# Shaping a nanobody against a helical target

The target is a Flavobacteriaceae protein annotated as biogenesis of lysosome-related organelles complex 1 subunit 2, possibly just one domain of it. The site lies across its helices, on a surface rich in charged and polar side chains.

Target sequence: METTQQLTQERRRAVYDRSPDTSRFEDQSALVLRLERNEKYVRQLRDKLNSYVCEPNTYSLFERLQTLKNGLDSFSRNNHEIIAAIRDHRKTVEDYVDKVKQQFSEFNELRKDVDEYVDVARNY

Starting nanobody: DVQLQASGGGSVQAGGSLRLSCVASQNISDFNSMGWYRQVPGSQRERVALIRSSGTLYAGSVEGRFTISRDNAKNSIYLQMNNLKPEDSAVYYCRANYTSEYWGQGTQVTVSS

Backbone model:
Amino acid sequence: METTQQLTQERRRAVYDRSPDTSRFEDQSALVLRLERNEKYVRQLRDKLNSYVCEPNTYSLFERLQTLKNGLDSFSRNNHEIIAAIRDHRKTVEDYVDKVKQQFSEFNELRKDVDEYVDVARNY
Amino acid sequence: DVQLQASGGGSVQAGGSLRLSCVASQNISDFNSMGWYRQVPGSQRERVALIRSSGTLYAGSVEGRFTISRDNAKNSIYLQMNNLKPEDSAVYYCRANYTSEYWGQGTQVTVSS
């Protein structure tokens, strides 16, 4: 009797493994959730750059601030396009894996660059 | 896989100029950013300059003296280094940010006083 339950569980695993549409959908949902989390952080970084403690007091810091704001805005536009394309099923997950990795890599660099600016601006 | 080839290093007297080049193995217009880093023995690599579609960023120690530029047709970035100082002596590395970060081999810059 225990063998019957074990065989049933093995059959469920085999069927689950042969249902790629379900696995692809769960992978897309996880990618979208991370992209949305990163978007929320980018908006927080953008708001931080507009705060009075980050106000530039040199022309060099002003140019640096504008470059960072433009980078965050460009990131958000690309991020929204990728999320929309995934949700609308316009392309497969395989078509977007590299673009999603690219967004994750860009997010890490932008966050570091903004943090470095904030440190410099606060020390004036 | 992205491969980067840096060149243009050499020896120069203080006040002199050098131009570094970095050639990528694929279309650099697809990258998030590219940049130049430098390292002296016993220290961490420091970013000297960054270029992305939204603009450029420079280390404070090189601002006004160094200029990063990009030529998409040649899949290359450059670093024009003017008014070189002995403290600019280092190994210079090219970096690309794409699906991850990719590094080139270094090119030595030596500035004598």

All structures and binding outcomes here are a computer model's predictions, not measurements. Residues are numbered sequentially along each chain, without an antibody scheme, and CDR1 to CDR3 are the nanobody's binding loops. Each round mutates the parent sequence, the best design so far.

## Round 1: Positions 52 and 101

What follows from changing arginine 52 to tyrosine in CDR2 and glutamate 101 to lysine in CDR3? The variant ranks far lower. Arg52 forms salt bridges with the target's Glu109 and Asp113, while the binder's Glu101 has no steady partner. Losing those bridges may hurt, but the model cannot place the variant reliably, and either mutation could be responsible.

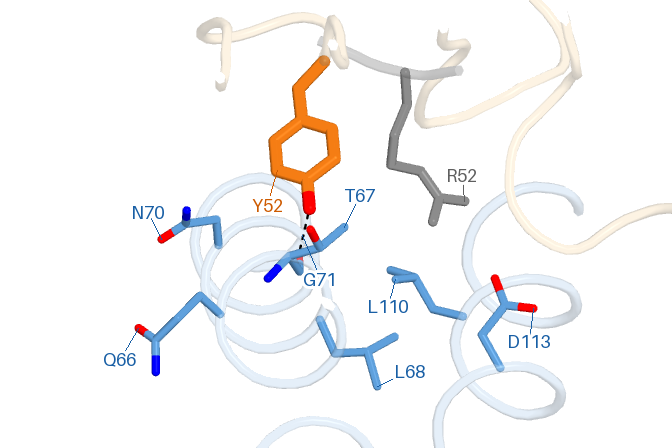
Arginine 52 to tyrosine near target Leu110 and Asp113, with the old side chain gray, the new one orange and target residues blue. Here and below, any dashes link polar atoms that lie close in one sampled model; the text counts only contacts that most of the models share.

## Round 2: Positions 55 and 97

How about glycine 55 to leucine in CDR2 with asparagine 97 to arginine in CDR3? Predicted binding drops sharply. Gly55 only grazes target Thr67, but Asn97 hydrogen-bonds to target Ser105 and Glu109. No dependable complex emerges, so crowding by the larger side chains is only a guess.

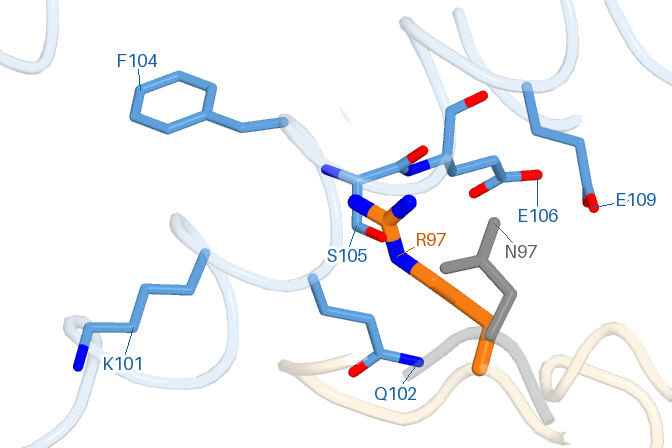
Asparagine 97 to arginine, overlaid on the parent's pose near target Ser105 and Glu109.

## Round 3: Position 56

Does changing threonine 56 to proline in CDR2 matter? It is computed to be strongly unfavorable. Thr56 merely brushes target Thr67, so contacts do not explain why the variant's placement becomes uncertain. Proline restricts the backbone and may disturb the loop in this parent sequence.

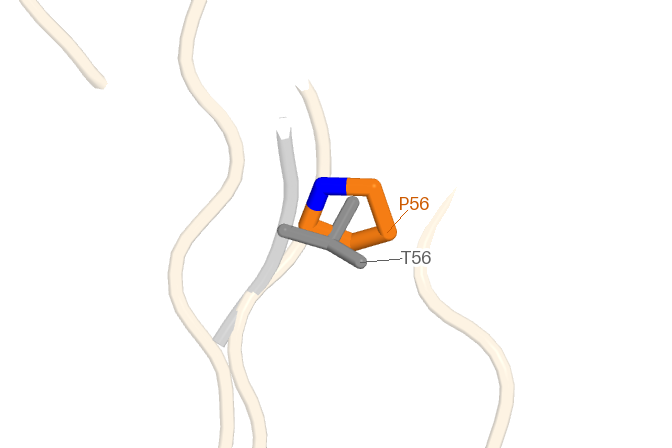
Threonine 56 to proline, overlaid on the parent's pose, with no target residue close enough to draw.

## Round 4: Positions 32 and 98

What if asparagine 32 to tyrosine in CDR1 accompanies tyrosine 98 to glutamine in CDR3? The design is much less likely to bind, by the model. Asn32 hydrogen-bonds to the backbone and side chain of target Gln102, against which Tyr98 also rests. Disturbing both may be why no clear arrangement is found.

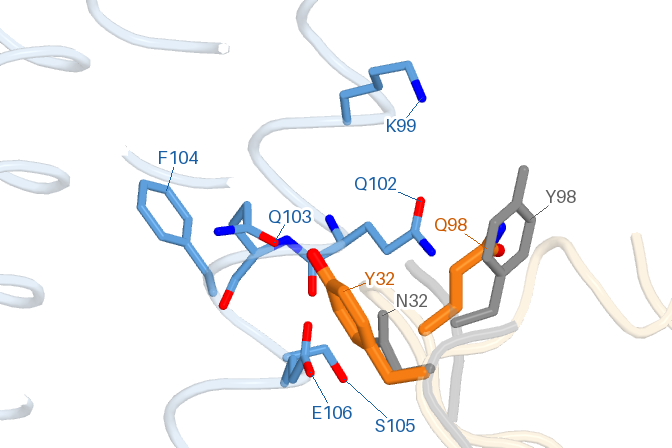
Asparagine 32 to tyrosine and tyrosine 98 to glutamine, overlaid on the parent's pose near target Gln102.

## Round 5: Positions 57 and 98

How do leucine 57 to serine in CDR2 and tyrosine 98 to alanine fare? They rank far below the parent sequence. Leu57 nestles against the target's Arg64, Thr67 and Asp113, and Tyr98 against its Gln102. Shorter side chains probably give up buried surface, though the new geometry is uncertain.

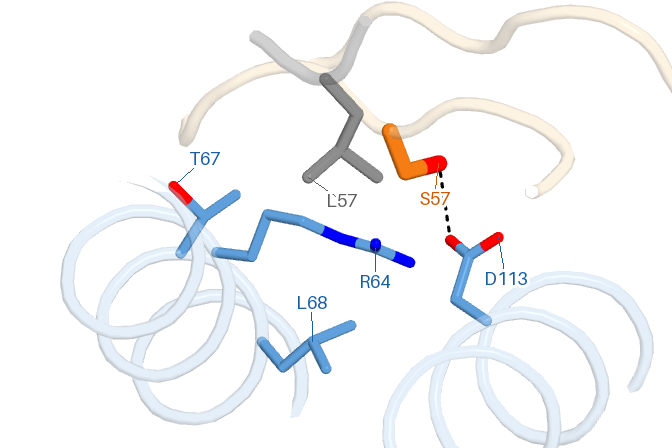
Leucine 57 to serine beside target Arg64, Thr67 and Asp113.

## Round 6: Positions 50 and 97

What comes of leucine 50 to tyrosine in CDR2 plus asparagine 97 to histidine? The pair is predicted to diminish binding greatly. Both original residues lie against target Glu109. The new rings may not fit there together, but there is no trustworthy structure to check.

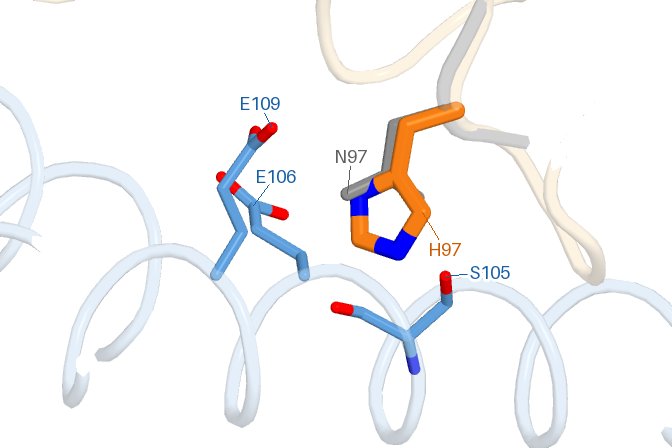
Asparagine 97 to histidine, overlaid on the parent's pose near target Ser105 and Glu109.

## Round 7: Position 32

What does asparagine 32 to glutamate do alone? It ranks far lower, and the model settles on no convincing complex. Neutral Asn32 bonds to target Gln102 and lies against target Glu106. Glutamate cannot donate hydrogen bonds as the amide does, and its acidic neighbor may repel it.

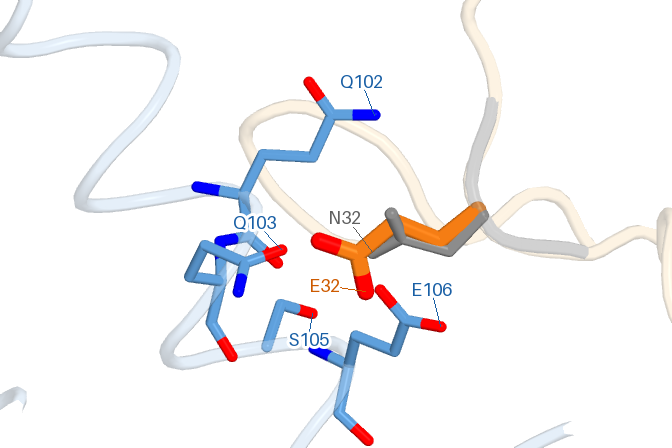
Asparagine 32 to glutamate, overlaid on the parent's pose near target Gln102 and Glu106.

## Round 8: Position 50

And leucine 50 to histidine? This is predicted to boost binding, and His50 enters the parent sequence. Where leucine simply rests on target Glu109, histidine hydrogen-bonds to it, and the binder's Tyr98 gains a backbone bond to target Ser105. A compact polar ring plausibly suits the carboxylate better than a hydrocarbon, without the bulk of round 6's tyrosine.

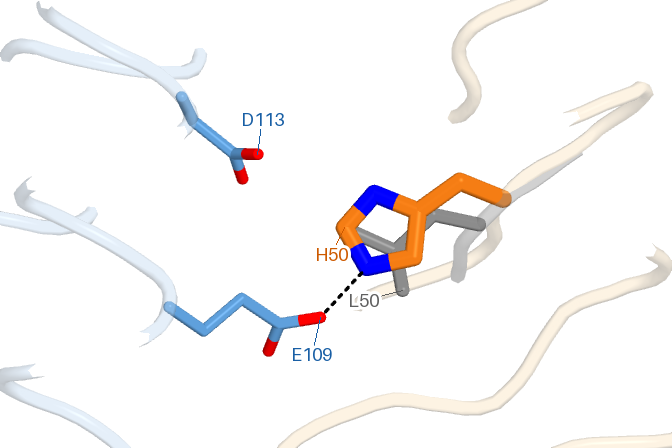
Leucine 50 to histidine beside target Glu109 and Asp113.

## Round 9: Positions 52 and 56

What happens when arginine 52 to tyrosine and threonine 56 to proline come together? The design ranks higher, and both are carried forward. In this parent, Arg52 pairs with the target's Glu106 and Glu109. Tyr52 instead lies against target Glu109 and Leu110 and hydrogen-bonds to Asp113, while Pro56 just skims target Thr67.

Both mutations appeared in much poorer designs in rounds 1 and 3. His50, their pairing or the absence of Lys101 may make the difference, so a mutation's value should be judged in context.

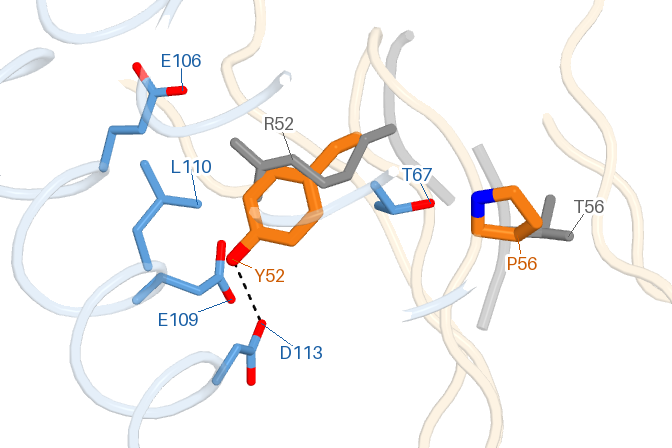
Arginine 52 to tyrosine and threonine 56 to proline, with target Thr67, Glu109, Leu110 and Asp113.

## Round 10: Positions 32 and 54

How does the design respond to asparagine 32 to aspartate with serine 54 to glutamate in CDR2? The result is computed to be highly unfavorable. The parent's Asn32 bonds to target Gln102, and its Ser54 to the backbone of target Thr67. The variant has no reliable placement, perhaps because it brings more negative charge to an acid-rich site.

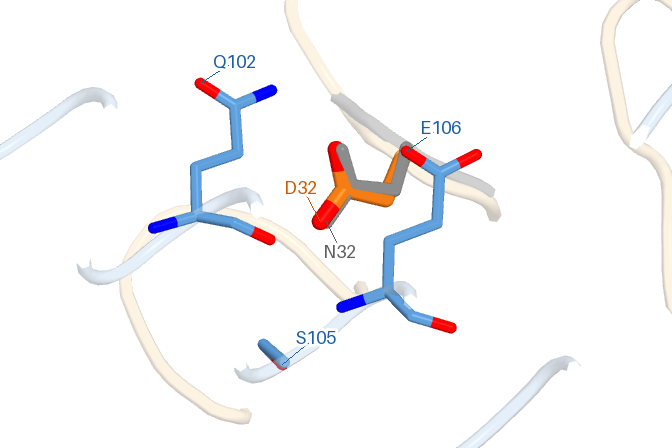
Asparagine 32 to aspartate, overlaid on the parent's pose near target Gln102 and Glu106.

## Round 11: Positions 54 and 98

Where do serine 54 to histidine and tyrosine 98 to leucine leave the design? Far lower in rank. His54 still meets target Asn70 but lacks serine's bond to Thr67, and Leu98 loses touch with target Gln102. The binder's Asn97 and Thr99 also shed contacts, suggesting that CDR3 loosens.

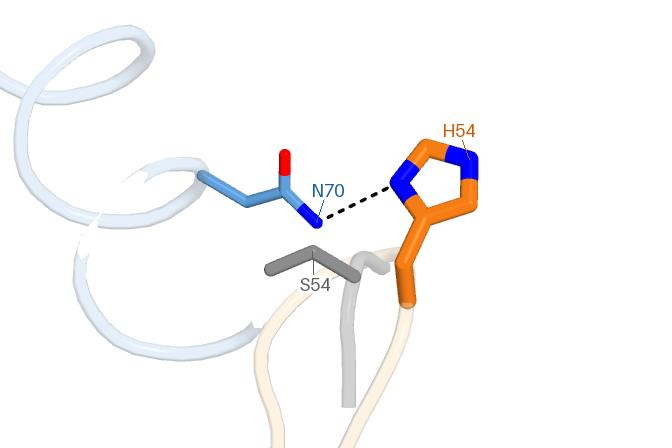
Serine 54 to histidine beside target Asn70, with the parent overlaid on the new pose.

## Round 12: Positions 54 and 55

What about serine 54 to threonine with glycine 55 to serine? Modelled binding falls steeply. Ser55 gains a hydrogen bond to target Asn70, but Thr54 disengages. Farther away, the binder's Ser33 switches from target Glu109 to Glu106, and its Asn97 loses contacts with target Ser105. Small additions here seem to shift the whole interface.

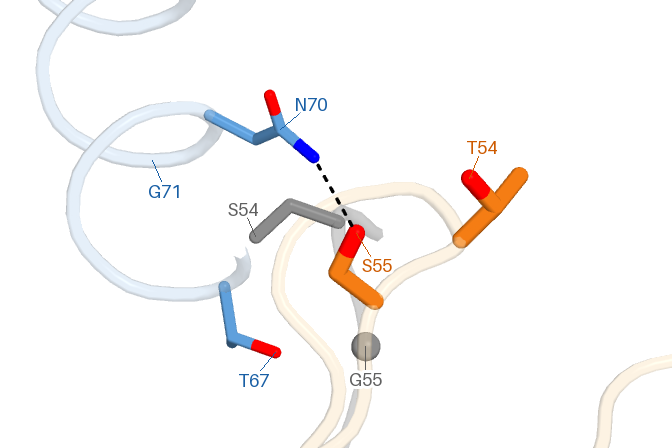
Serine 54 to threonine and glycine 55 to serine beside target Thr67, Asn70 and Gly71.

## Round 13: Positions 52 and 99

What is the effect of tyrosine 52 to glutamine with threonine 99 to glutamine in CDR3? By the model, binding becomes much less likely. Gln99 adds a hydrogen bond to target Asp98, but Gln52 hardly reaches target Leu110 and Asp113. Losing the ring's broad contact probably outweighs the gain.

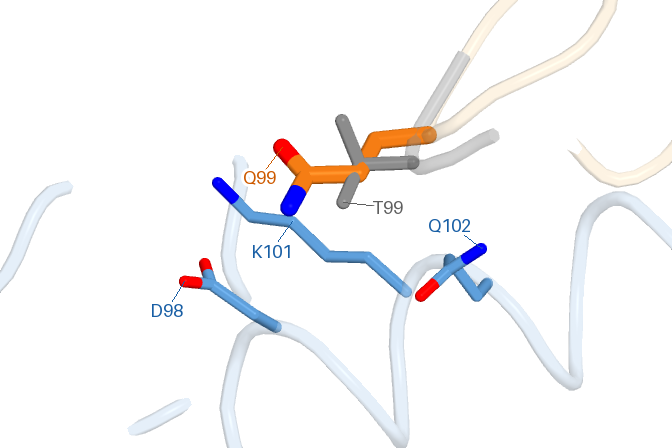
Threonine 99 to glutamine beside target Asp98 and Lys101.

## Round 14: Position 95

Does swapping arginine 95 to lysine in CDR3 make a difference? Yes, it ranks far lower. The salt bridge to target Glu109 survives, yet the binder's Ser33 loses its bond to that glutamate, and its Ser54 and Asn97 also lose contacts. Arginine's flat, branched tip may organize the surroundings in a way that charge alone cannot.

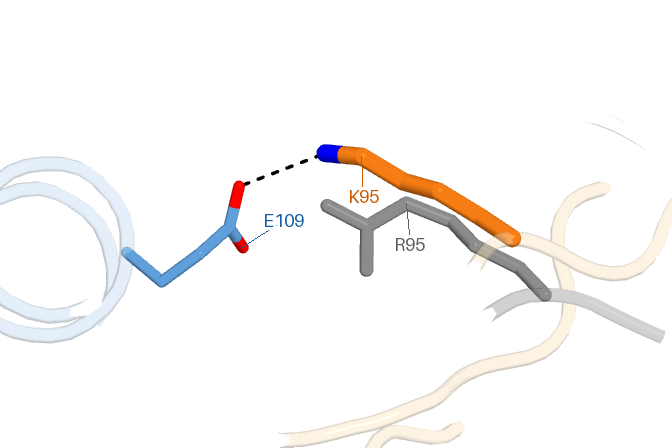
Arginine 95 to lysine beside target Glu109.

## Round 15: Positions 54 and 100

How do serine 54 to alanine and, in CDR3, serine 100 to threonine compare? Predicted binding is about unchanged, and the parent sequence stays. Ala54 gives up the bond to target Thr67, while position 100 remains at the fringe of target Ser105. Smallness may matter more at 54 than hydrogen bonding.

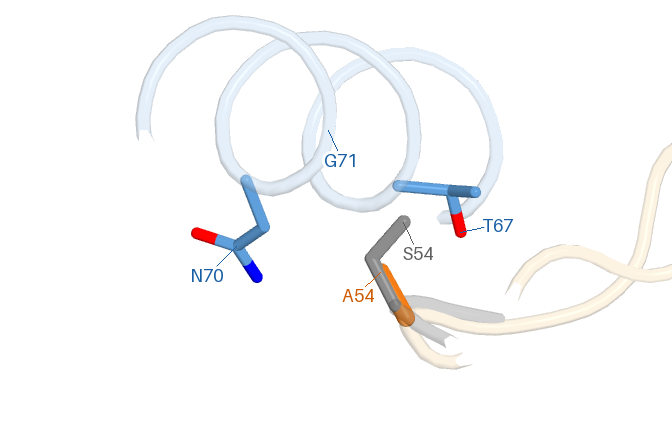
Serine 54 to alanine beside target Thr67, Asn70 and Gly71.

## Round 16: Positions 52 and 99

What if tyrosine 52 to serine is paired with threonine 99 to tyrosine? Expected binding is greatly diminished, and the complex is poorly defined. Serine probably cannot cover target Glu109 and Leu110 as Tyr52 does, and a ring may crowd the spot where Thr99 meets target Asp98 and Lys101.

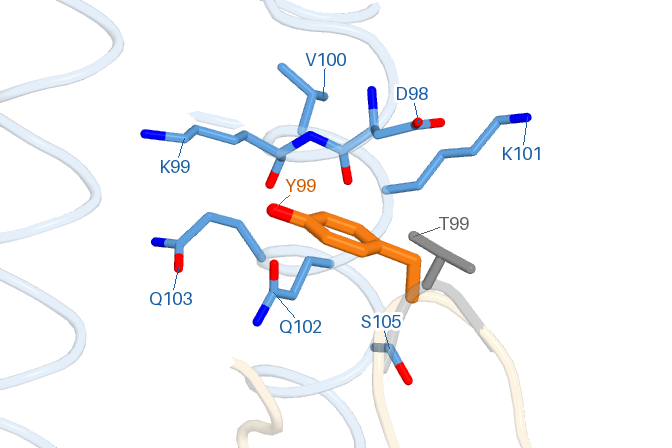
Threonine 99 to tyrosine, overlaid on the parent's pose near target Asp98 and Lys101.

## Round 17: Positions 33 and 95

How does serine 33 to arginine in CDR1 combine with arginine 95 to histidine? The model finds the pair very unfavorable. Both originals engage target Glu109, Ser33 by a hydrogen bond and Arg95 by a salt bridge. The relocated arginine apparently cannot compensate, though the predicted structure is too uncertain to show why.

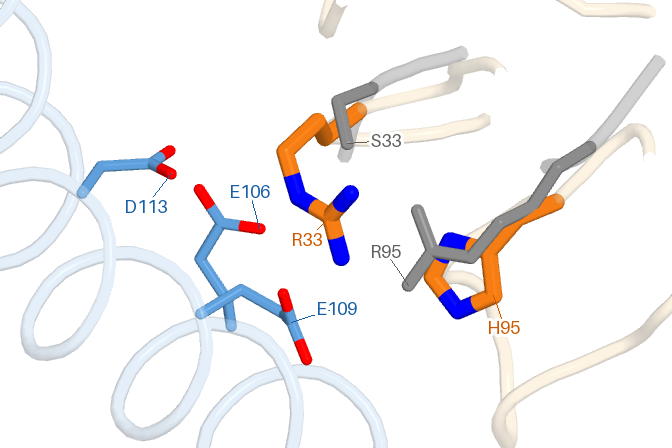
Serine 33 to arginine and arginine 95 to histidine near target Glu106, Glu109 and Asp113.

## Round 18: Positions 31 and 97

What results from phenylalanine 31 to tyrosine in CDR1 with asparagine 97 to leucine? The pair is computed to be favorable and joins the parent sequence. Phe31 only brushes target Gln102, whereas Tyr31 settles against the target's Asn78, Ile82, Lys99 and Gln103 and hydrogen-bonds to its Glu81. Leu97 gives up bonds to target Ser105 but stays against Glu109.

Meanwhile, the binder's Asp30 and Asn32 lose contacts with target Gln102, and its Ser33 gains bonds to target Glu106. The added hydroxyl may anchor CDR1 in a new position, although neither mutation is tested alone.

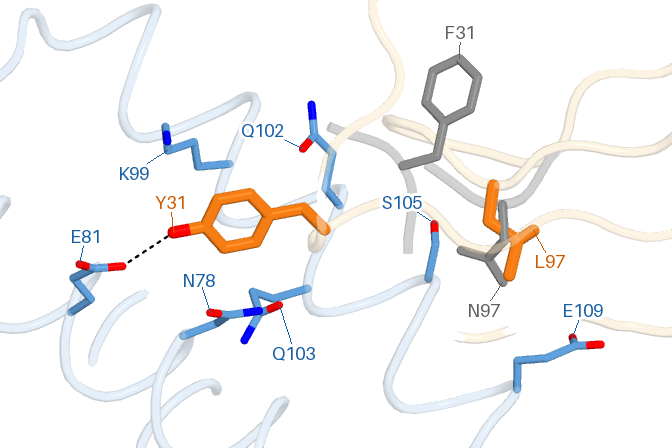
Phenylalanine 31 to tyrosine and asparagine 97 to leucine near target Asn78, Glu81 and Glu109, with the parent overlaid on the new pose.

## Round 19: Positions 30 and 55

What do aspartate 30 to glutamine in CDR1 and glycine 55 to leucine bring? A much lower rank. Gln30 makes a backbone bond to target Gln102, and Leu55 presses on target Thr67 and Asn70. However, the binder's Tyr31, Ser33 and Ser54 lose contacts with target Asn78, Glu106 and Thr67, respectively. The new interactions may displace more useful ones.

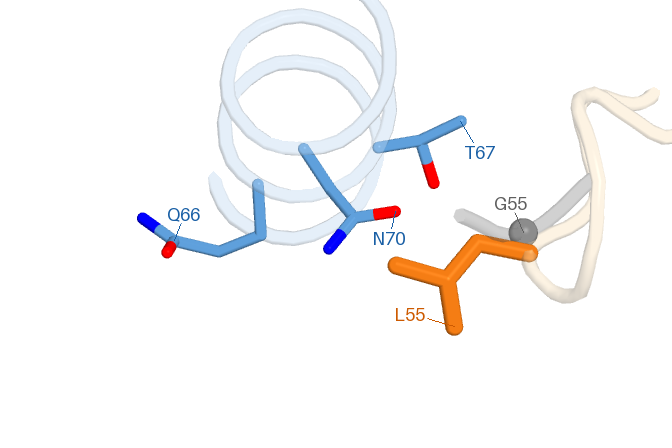
Glycine 55 to leucine beside target Gln66, Thr67 and Asn70.

## What this target wants

The best design comes from round 18 and ranks far above the start. It carries Tyr31, His50, Tyr52, Pro56 and Leu97.

Its sequence: DVQLQASGGGSVQAGGSLRLSCVASQNISDYNSMGWYRQVPGSQRERVAHIYSSGPLYAGSVEGRFTISRDNAKNSIYLQMNNLKPEDSAVYYCRALYTSEYWGQGTQVTVSS

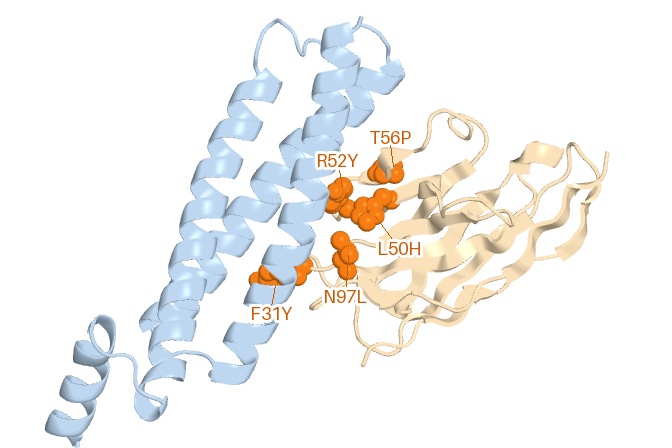
The whole final complex, with the target pale blue, the binder pale orange and side chains that differ from the start as orange spheres.

The predictions favor a binder that surrounds the target's acidic Glu109 and Asp113 with arginines at 95 and framework position 47 (never varied), histidine at 50 and tyrosine at 52, the last favored alongside His50 and Pro56. In CDR1, they favor Tyr31 reaching target Glu81, introduced together with Leu97, and a small, polar Ser33 beside target Glu106.

Around this core, the binder's Leu57 supplies nonpolar bulk against target Arg64 and Thr67, while its Tyr98 and Thr99 hold the target helix from Asp98 to Ser105. Position 54 appears to need serine or alanine, and 55 glycine.

The predictions argue against lysine at 95 and, at least before CDR1 rearranges, an acid at 32. With less certainty, because the mutations came in pairs, they also disfavor enlarging 54 or 55 and trimming 52, 57 or 98.